Biochemist: The head-tail joining protein of an unclassified Caudoviricetes phage offers a site that mixes acidic side chains, hydrophobic patches and strand backbone. How can an antibody Fv satisfy all of them at once?

The target sequence is: MAQEEFYLPGNLTGIATSGQFNGPEEDSEASVIYEHERCVAAWLEYTLENEGVSTTRRIQILPQPRNALSHSILPAGAKYRLIANVGNRGFFRGRIIY

The starting Fv, numbered sequentially along each chain, is: VH: QVQLVQSGAEVKKPGSSVKVSCKASGYTLSEYYLHWVRQAPGQGLEWIGWILAGYDLVEYNEKFKGKATITADESTNTAYMELSSLRSEDTAVYYCARRSKYSPLGYWGQGTLVTVSS VL: DIQMTQSPSTLSASVGDRVTITCRSSQSLLYLNNVNYLEWYQQKPGKAPKLLIYKASNLQSGVPARFSGSGSGTEFTLTISSLQPDDFATYYCFQGMTRVATFGQGTKVEVK

Structure prediction before any mutation:
Amino acid sequence: MAQEEFYLPGNLTGIATSGQFNGPEEDSEASVIYEHERCVAAWLEYTLENEGVSTTRRIQILPQPRNALSHSILPAGAKYRLIANVGNRGFFRGRIIY
Amino acid sequence: QVQLVQSGAEVKKPGSSVKVSCKASGYTLSEYYLHWVRQAPGQGLEWIGWILAGYDLVEYNEKFKGKATITADESTNTAYMELSSLRSEDTAVYYCARRSKYSPLGYWGQGTLVTVSS
Amino acid sequence: DIQMTQSPSTLSASVGDRVTITCRSSQSLLYLNNVNYLEWYQQKPGKAPKLLIYKASNLQSGVPARFSGSGSGTEFTLTISSLQPDDFATYYCFQGMTRVATFGQGTKVEVK
């Protein structure tokens, strides 16, 4: 099991992205623990390479009605990053655990 | 080899509480999701929730929020599930389970029968 | 939440019979990587469940070849090609794809 910390500050364009992380060698549950201010949307984006074909998908983290924590499957061999629409002087920060 | 050994059967009165333990061996408890599942007599399996102890994370099936409390003690490599305000419908076998390579519930404890008699 | 519905709830069979159990999910279990996250478990009285099939059709190590899984999306089938005495048990389908994991209600396979 691994963890990566992320911090996505708000900026003038409103879109912030993390660097890309290497995901698990086996399919894993993933938990995202986060805090945010002025963040209207956030996603876990992963990219999976299979026989030369690259597939990119986004799992929505925000908006959520109640839960600062989400759980989803992170496929084996995926590389992932966090993306957030964060207003100026806001943030989206936390950890992903898998 | 991974083993999950649970505490023994309990007989409880309505209104009391019970704490079931699940001792892990062959791995470090805090490094894996540990699930709790129940099975009432003659009934199917119901997922209760999980703990990821190394990060103080717990998630519950909404049906069991307020009824079940899942905790862990990393120093003894043991997970716990406490059931509060016991009623007769809480009578069930309670299992802990850990993920294996292919499944979130690949390794299972032997189960703990909790009987609530009124 | 994803509801998992099995049929039949109870099945009477003899040794040697071909047994088919169906599981239907209220939402597709075909994930973005084209994998169906559907599992089958066997449970005998007084024992914990045992994983038989993962990712809809893959046989867990140590499970006899007479067991097979098929299906995709919202409909899945567990088949026992020639029922053996050891196979009288209750079978559950399971999904752990979403935040709240769910089991089917179970199918009890009994001696005819």
């Amino acid at each position: 099991m691994a963890q990566e910390e992320f911090y996505l500050p708000g900026n003038l364009t409103g879109i912030a992205t993390s660097g890309q992380f290497n995901g698990p060698e086996e399919d894993s549950e993933a938990s995202v623990i986060y805090e945010h201010e002025r963040c209207v949307a956030a996603w876990l984006e992963y990219t999976l390479e299979n026989e030369g074909v690259s597939t990119t998908r986004r799992i929505q983290i925000l908006p959520q009605p109640r839960n600062a924590l989400s759980h989803s499957i992170l496929p084996a061999g995926a590389k992932y990053r966090l993306i957030a629409n964060v207003g100026n002087r806001g943030f989206f920060r936390g950890r992903i655990i898998y | 080899q991974v083993q999950l050994v649970q505490s023994g059967a309990e007989v409880k009165k309505p209104g009391s509480s019970v704490k079931v333990s699940c001792k892990a061996s062959g791995y470090t408890l805090s490094e894996y999701y540990l699930h709790w599942v129940r099975q009432a007599p003659g009934q199917g399996l119901e997922w209760i929730g999980w703990i990821l102890a190394g990060y103080d994370l717990v998630e519950y099936n909404e049906k069991f929020k307020g009824k079940a409390t899942i905790t862990a003690d990393e120093s003894t490599n043991t997970a716990y599930m406490e059931l509060s305000s016991l009623r007769s419908e809480d009578t069930a076998v309670y299992y802990c389970a850990r993920r294996s390579k292919y499944s979130p519930l690949g390794y299972w404890g032997q189960g703990t029968l909790v009987t609530v008699s009124s | 939440d994803i509801q998992m519905t099995q049929s039949p709830s109870t099945l009477s069979a003899s040794v040697g019979d071909r047994v088919t159990i169906t599981c239907r999910s209220s939402q597709s279990l075909l994930y973005l990587n084209n994998v169906n996250y559907l599992e089958w478990y066997q449970q005998k009285p007084g024992k914990a469940p045992k994983l038989l099939i993962y990712k809809a059709s893959n046989l867990q190590s140590g499970v006899p070849a007479r067991f097979s899984g098929s299906g995709s999306g919202t409909e899945f089938t567990l088949t026992i090609s020639s029922l053996q005495p050891d196979d009288f048990a209750t079978y559950y389908c399971f999904q752990g794809m979403t935040r709240v994991a769910t089991f089917g209600q179970g199918t009890k396979v009994e001696v005819k």

Structural biologist: The structures and the changes in binding are all predicted, and none is measured. Each design is compared with the best so far, the reference, which is initially the starting Fv.

Biochemist: What comes of heavy-chain R99N with light-chain N34G?

Structural biologist: R99, in CDR-H3, lies against target E29 and forms a salt bridge with it; N34 has no lasting target contact. The pair is expected to hurt badly, and no reliable pose emerges. The lost charge is a suspect, though either replacement could be responsible.

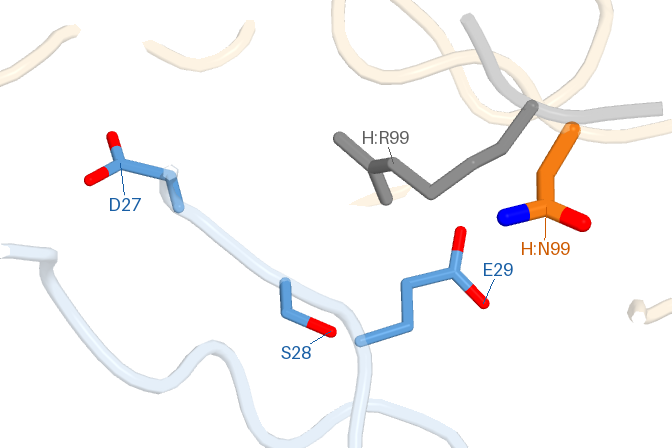
Heavy-chain R99N near target D27, S28 and E29, with the old side chain gray, the new one orange and target residues blue. In every panel, a dashed line is a polar contact in that particular model; the description keeps to bonds found in a majority of the models.

Biochemist: And heavy-chain R99E alone?

Structural biologist: Replacing that same partner of E29 is predicted to diminish binding greatly. The complex cannot be placed with confidence, plausibly because an acid now faces an acidic loop and strand.

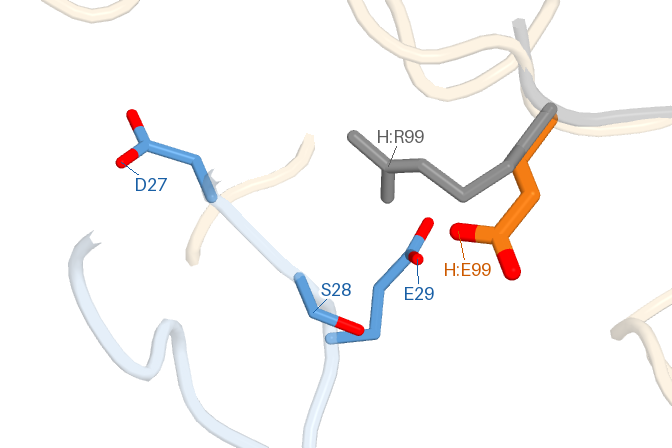
Heavy-chain R99E, laid onto the reference pose, beside target D27, S28 and E29.

Biochemist: What about heavy-chain R99T?

Structural biologist: This is also expected to hurt severely, again without a dependable pose. Threonine is neutral, so repulsion cannot be the whole story; E29 seems to need a long, positive partner.

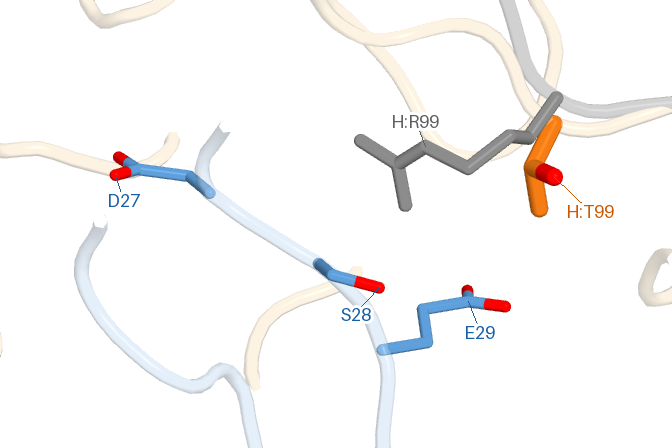
Heavy-chain R99T with target D27, S28 and E29.

Biochemist: How does heavy-chain Y55F fare?

Structural biologist: Y55, in CDR-H2, rests on target M1, Q3 and I97. Predicted binding is essentially unchanged, so the reference stays. Phenylalanine keeps M1 and I97 and trades Q3 for R95, suggesting that the hydroxyl is dispensable.

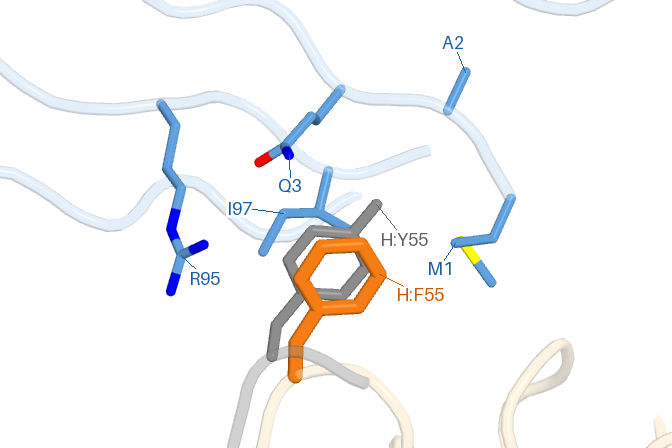
Heavy-chain Y55F among target M1, A2, Q3, R95 and I97.

Biochemist: And heavy-chain Y33V?

Structural biologist: Y33, in CDR-H1, sits against target E29 and H71 and hydrogen-bonds to S31. Valine is predicted to diminish binding sharply and yields no trustworthy pose. It probably lacks the reach for that packing, and it has no hydroxyl to offer.

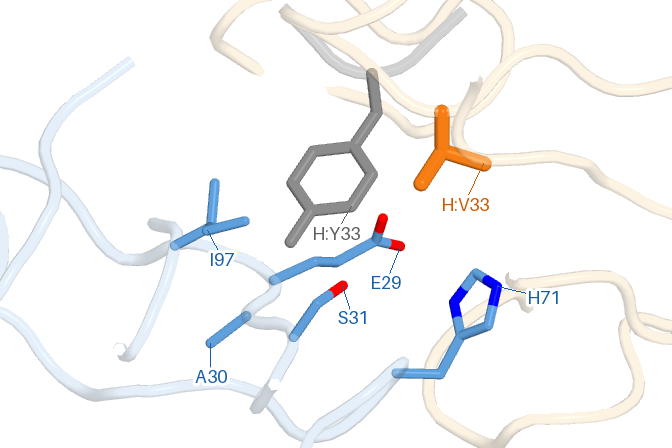
Heavy-chain Y33V near target E29, A30, S31, H71 and I97.

Biochemist: What does light-chain L32G do?

Structural biologist: L32, in CDR-L1, leans on target Y46 and R57. Its replacement is expected to help, and this design becomes the reference. The glycine backbone hydrogen-bonds to Y46, perhaps because the loop can settle closer. Heavy-chain H35 also gains a hydrogen bond to E29, while light-chain N33 leaves P75.

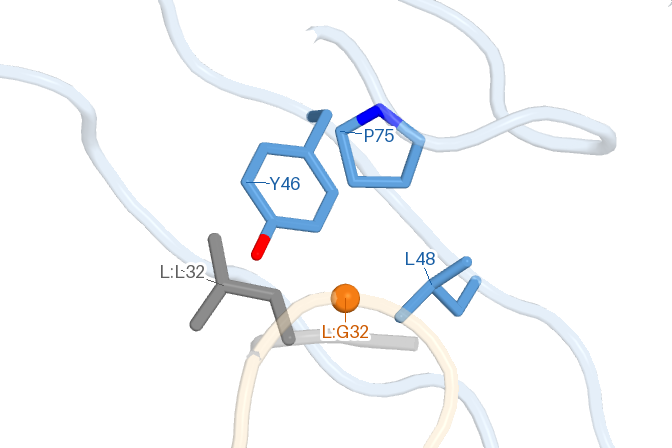
Light-chain L32G, with the old binder laid onto the new pose, near target Y46, L48 and P75.

Biochemist: With that glycine in place, what about light-chain N33M?

Structural biologist: N33 now touches target L48 and hydrogen-bonds to N50. Methionine is predicted to boost binding and joins the reference. It keeps L48 and gives up the hydrogen bond, so a nonpolar neighbor may suit that leucine better. Contacts with target H71 also shift from the heavy chain to the light chain, which complicates the explanation.

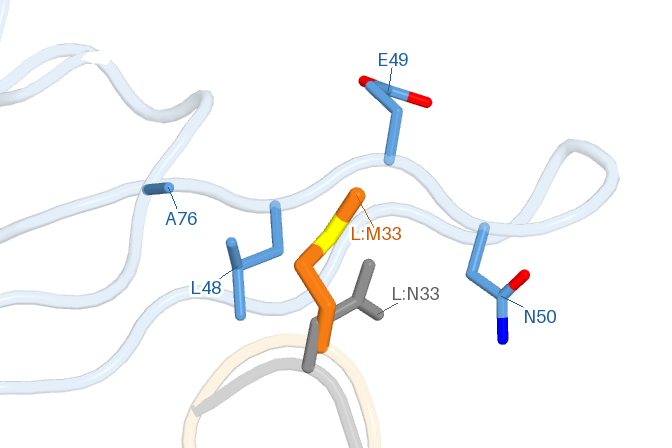
Light-chain N33M beside target L48, E49, N50 and A76.

Biochemist: How does heavy-chain R99K compare?

Structural biologist: The arginine still has its salt bridge to target E29. Lysine is expected to hurt, so the reference stands. The pose survives, but K99 only grazes E29; the shorter side chain apparently keeps the charge without reproducing the pairing here.

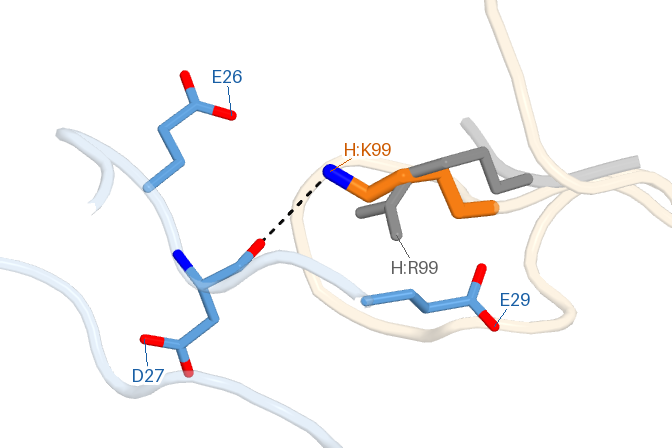
Heavy-chain R99K with target E26, D27 and E29.

Biochemist: And heavy-chain L57Q together with heavy-chain K101R?

Structural biologist: L57 contacts target I33 and N67, while K101 forms a salt bridge with E26. This design is predicted to diminish binding substantially. R101 keeps the bridge, and Q57 retains only I33. A polar amide may sit poorly against isoleucine, but the modest contact changes hardly explain so large a drop.

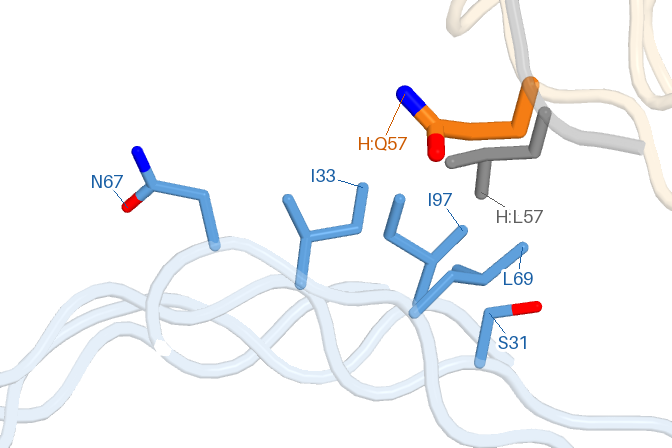
Heavy-chain L57Q near target S31, I33, N67, L69 and I97.

Biochemist: What happens when heavy-chain R99K accompanies light-chain Y31R and light-chain R99Q?

Structural biologist: Heavy-chain R99 pairs with target E29. Light-chain Y31 touches Y46, I59, H71, I73 and P75 and hydrogen-bonds to the I73 backbone; light-chain R99, in CDR-L3, rests on A68. The combination is expected to help, and all three enter the reference.

Q99 hydrogen-bonds to the backbone of target L69 and H71 and lies against S70, an amide being a natural partner for strand backbone. R31 preserves the I73 bond and contacts with Y46, I59 and P75. K99 merely brushes D27 and E29. Since lysine alone is unfavorable, the gain probably involves the light-chain replacements, whose shares cannot be separated.

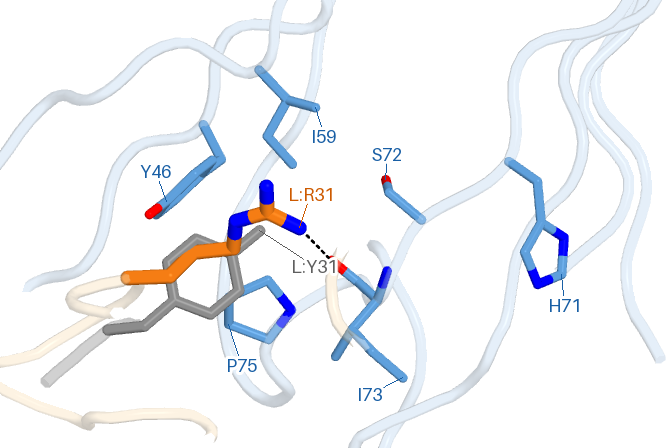
Light-chain Y31R among target Y46, I59, H71, S72, I73 and P75.

Biochemist: What about light-chain R31Y, G32P and M33N together?

Structural biologist: R31 has the contacts just described, the G32 backbone hydrogen-bonds to target Y46 and R57, and M33 lies along L48, E49 and N50. A large loss of binding is predicted. Y31 keeps the I73 bond but misses Y46 and I59, P32 packs against Y46 and R57 without hydrogen bonds, and N33 moves to P75. Proline is rigid and lacks a backbone NH, which may matter, although no replacement is isolated.

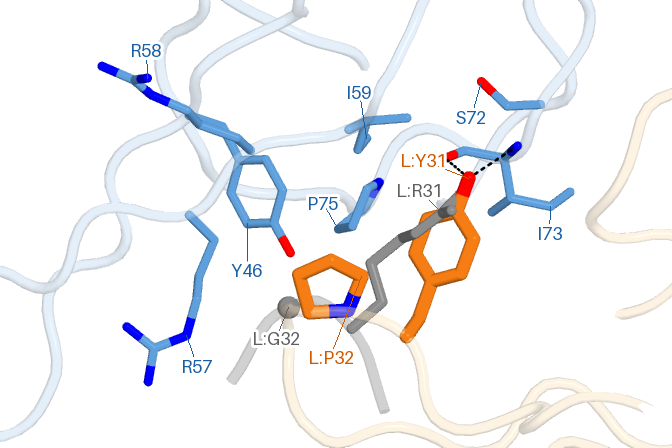
Light-chain R31Y and G32P near target Y46, R57, R58, I59, S72, I73 and P75.

Biochemist: And heavy-chain E31F?

Structural biologist: E31, in CDR-H1, makes only glancing contact with target M1. Phenylalanine is expected to hurt considerably, leaving no credible pose. So faint a contact does not explain that result.

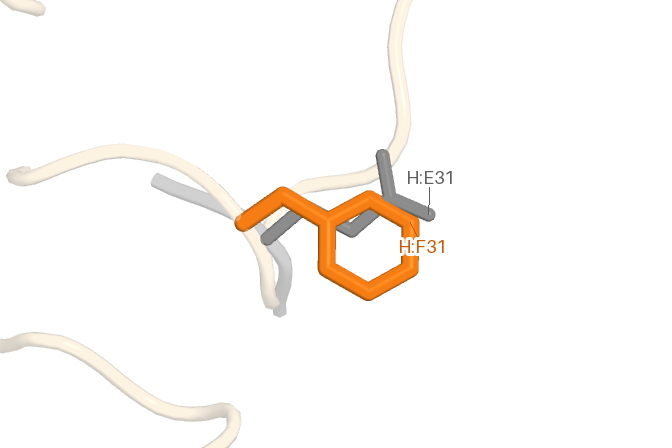
Heavy-chain E31F, laid onto the reference pose, with no target residue close enough to draw.

Biochemist: How do light-chain L30E, R31Y and Q99R fare?

Structural biologist: L30 skims target R57, R31 sits against Y46, I59 and P75, and Q99 bonds to the L69 and H71 backbone. Together they are predicted to diminish binding markedly. E30 forms no salt bridge with R57, Y31 again misses Y46 and I59, and R99 scarcely reaches H71. Losing the glutamine's hydrogen bonds is one plausible contributor.

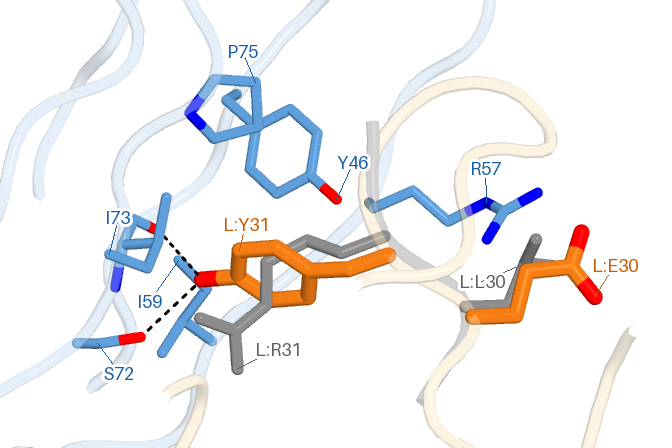
Light-chain R31Y and L30E near target Y46, R57, I59, S72, I73 and P75.

Biochemist: What of heavy-chain Y55N with light-chain G96I?

Structural biologist: Y55 covers target M1 and I97, while G96 is in marginal contact with I73. This design is expected to hurt greatly, and its pose is uncertain. Asparagine removes the ring that phenylalanine preserves, and isoleucine may crowd CDR-L3; either could account for it.

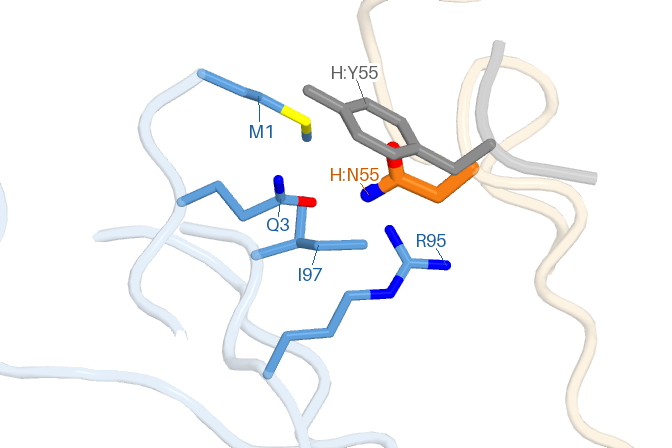
Heavy-chain Y55N, laid onto the reference pose, near target M1, Q3, R95 and I97.

Biochemist: And heavy-chain S103M with heavy-chain P104A?

Structural biologist: In CDR-H3, S103 has no consistent target contact, and P104 touches E29. The pair is predicted to boost binding and becomes the reference. M103 stretches across target D27, S28, E29 and I73, A104 makes no stable contact, and heavy-chain K99 gains a salt bridge to E29. Methionine may fill unused space while alanine lets the loop adjust, but neither is tried alone.

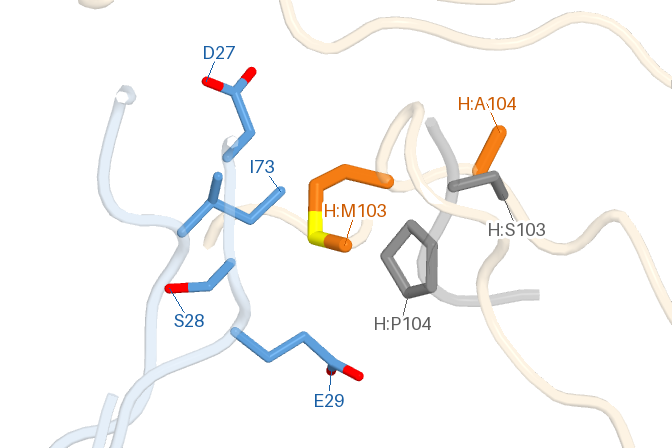
Heavy-chain S103M and P104A with target D27, S28, E29 and I73.

Biochemist: Which design is best overall?

Structural biologist: That last one, with a confidently modelled interface and predicted binding far better than the start. It carries heavy-chain R99K, S103M and P104A, and light-chain Y31R, L32G, N33M and R99Q.

Its sequence is: VH: QVQLVQSGAEVKKPGSSVKVSCKASGYTLSEYYLHWVRQAPGQGLEWIGWILAGYDLVEYNEKFKGKATITADESTNTAYMELSSLRSEDTAVYYCARKSKYMALGYWGQGTLVTVSS VL: DIQMTQSPSTLSASVGDRVTITCRSSQSLLRGMNVNYLEWYQQKPGKAPKLLIYKASNLQSGVPARFSGSGSGTEFTLTISSLQPDDFATYYCFQGMTQVATFGQGTKVEVK

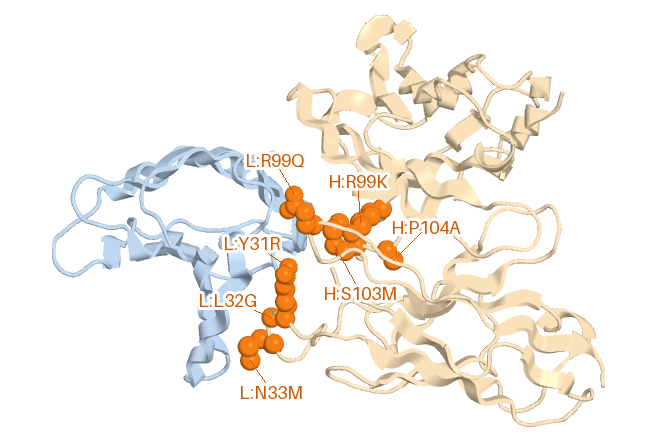
The whole final complex, target pale blue and binder pale orange, with side chains that differ from the start as orange spheres.

Biochemist: So what does this target want from a binder?

Structural biologist: The predictions favor a long, positive side chain at heavy-chain 99 facing target E29: arginine, or lysine alongside the other replacements. Heavy-chain Y33 and H35 also engage E29, and light-chain Y37 and K55 meet D27. They favor tyrosine at heavy-chain 33, an aromatic ring at heavy-chain 55 over target M1 and I97, and methionine at light-chain 33 against L48. Glycine at light-chain 32 supplies backbone hydrogen bonds to target Y46 and R57. With support only from combined replacements, they also favor light-chain R31 and Q99 bonding to target backbone between L69 and I73, and heavy-chain M103 with A104.

They argue against acidic or short neutral residues at heavy-chain 99, valine at heavy-chain 33 and phenylalanine at heavy-chain 31. Proline at light-chain 32 and polar amides at heavy-chain 55 or 57 also warrant caution, though each appears only with other replacements.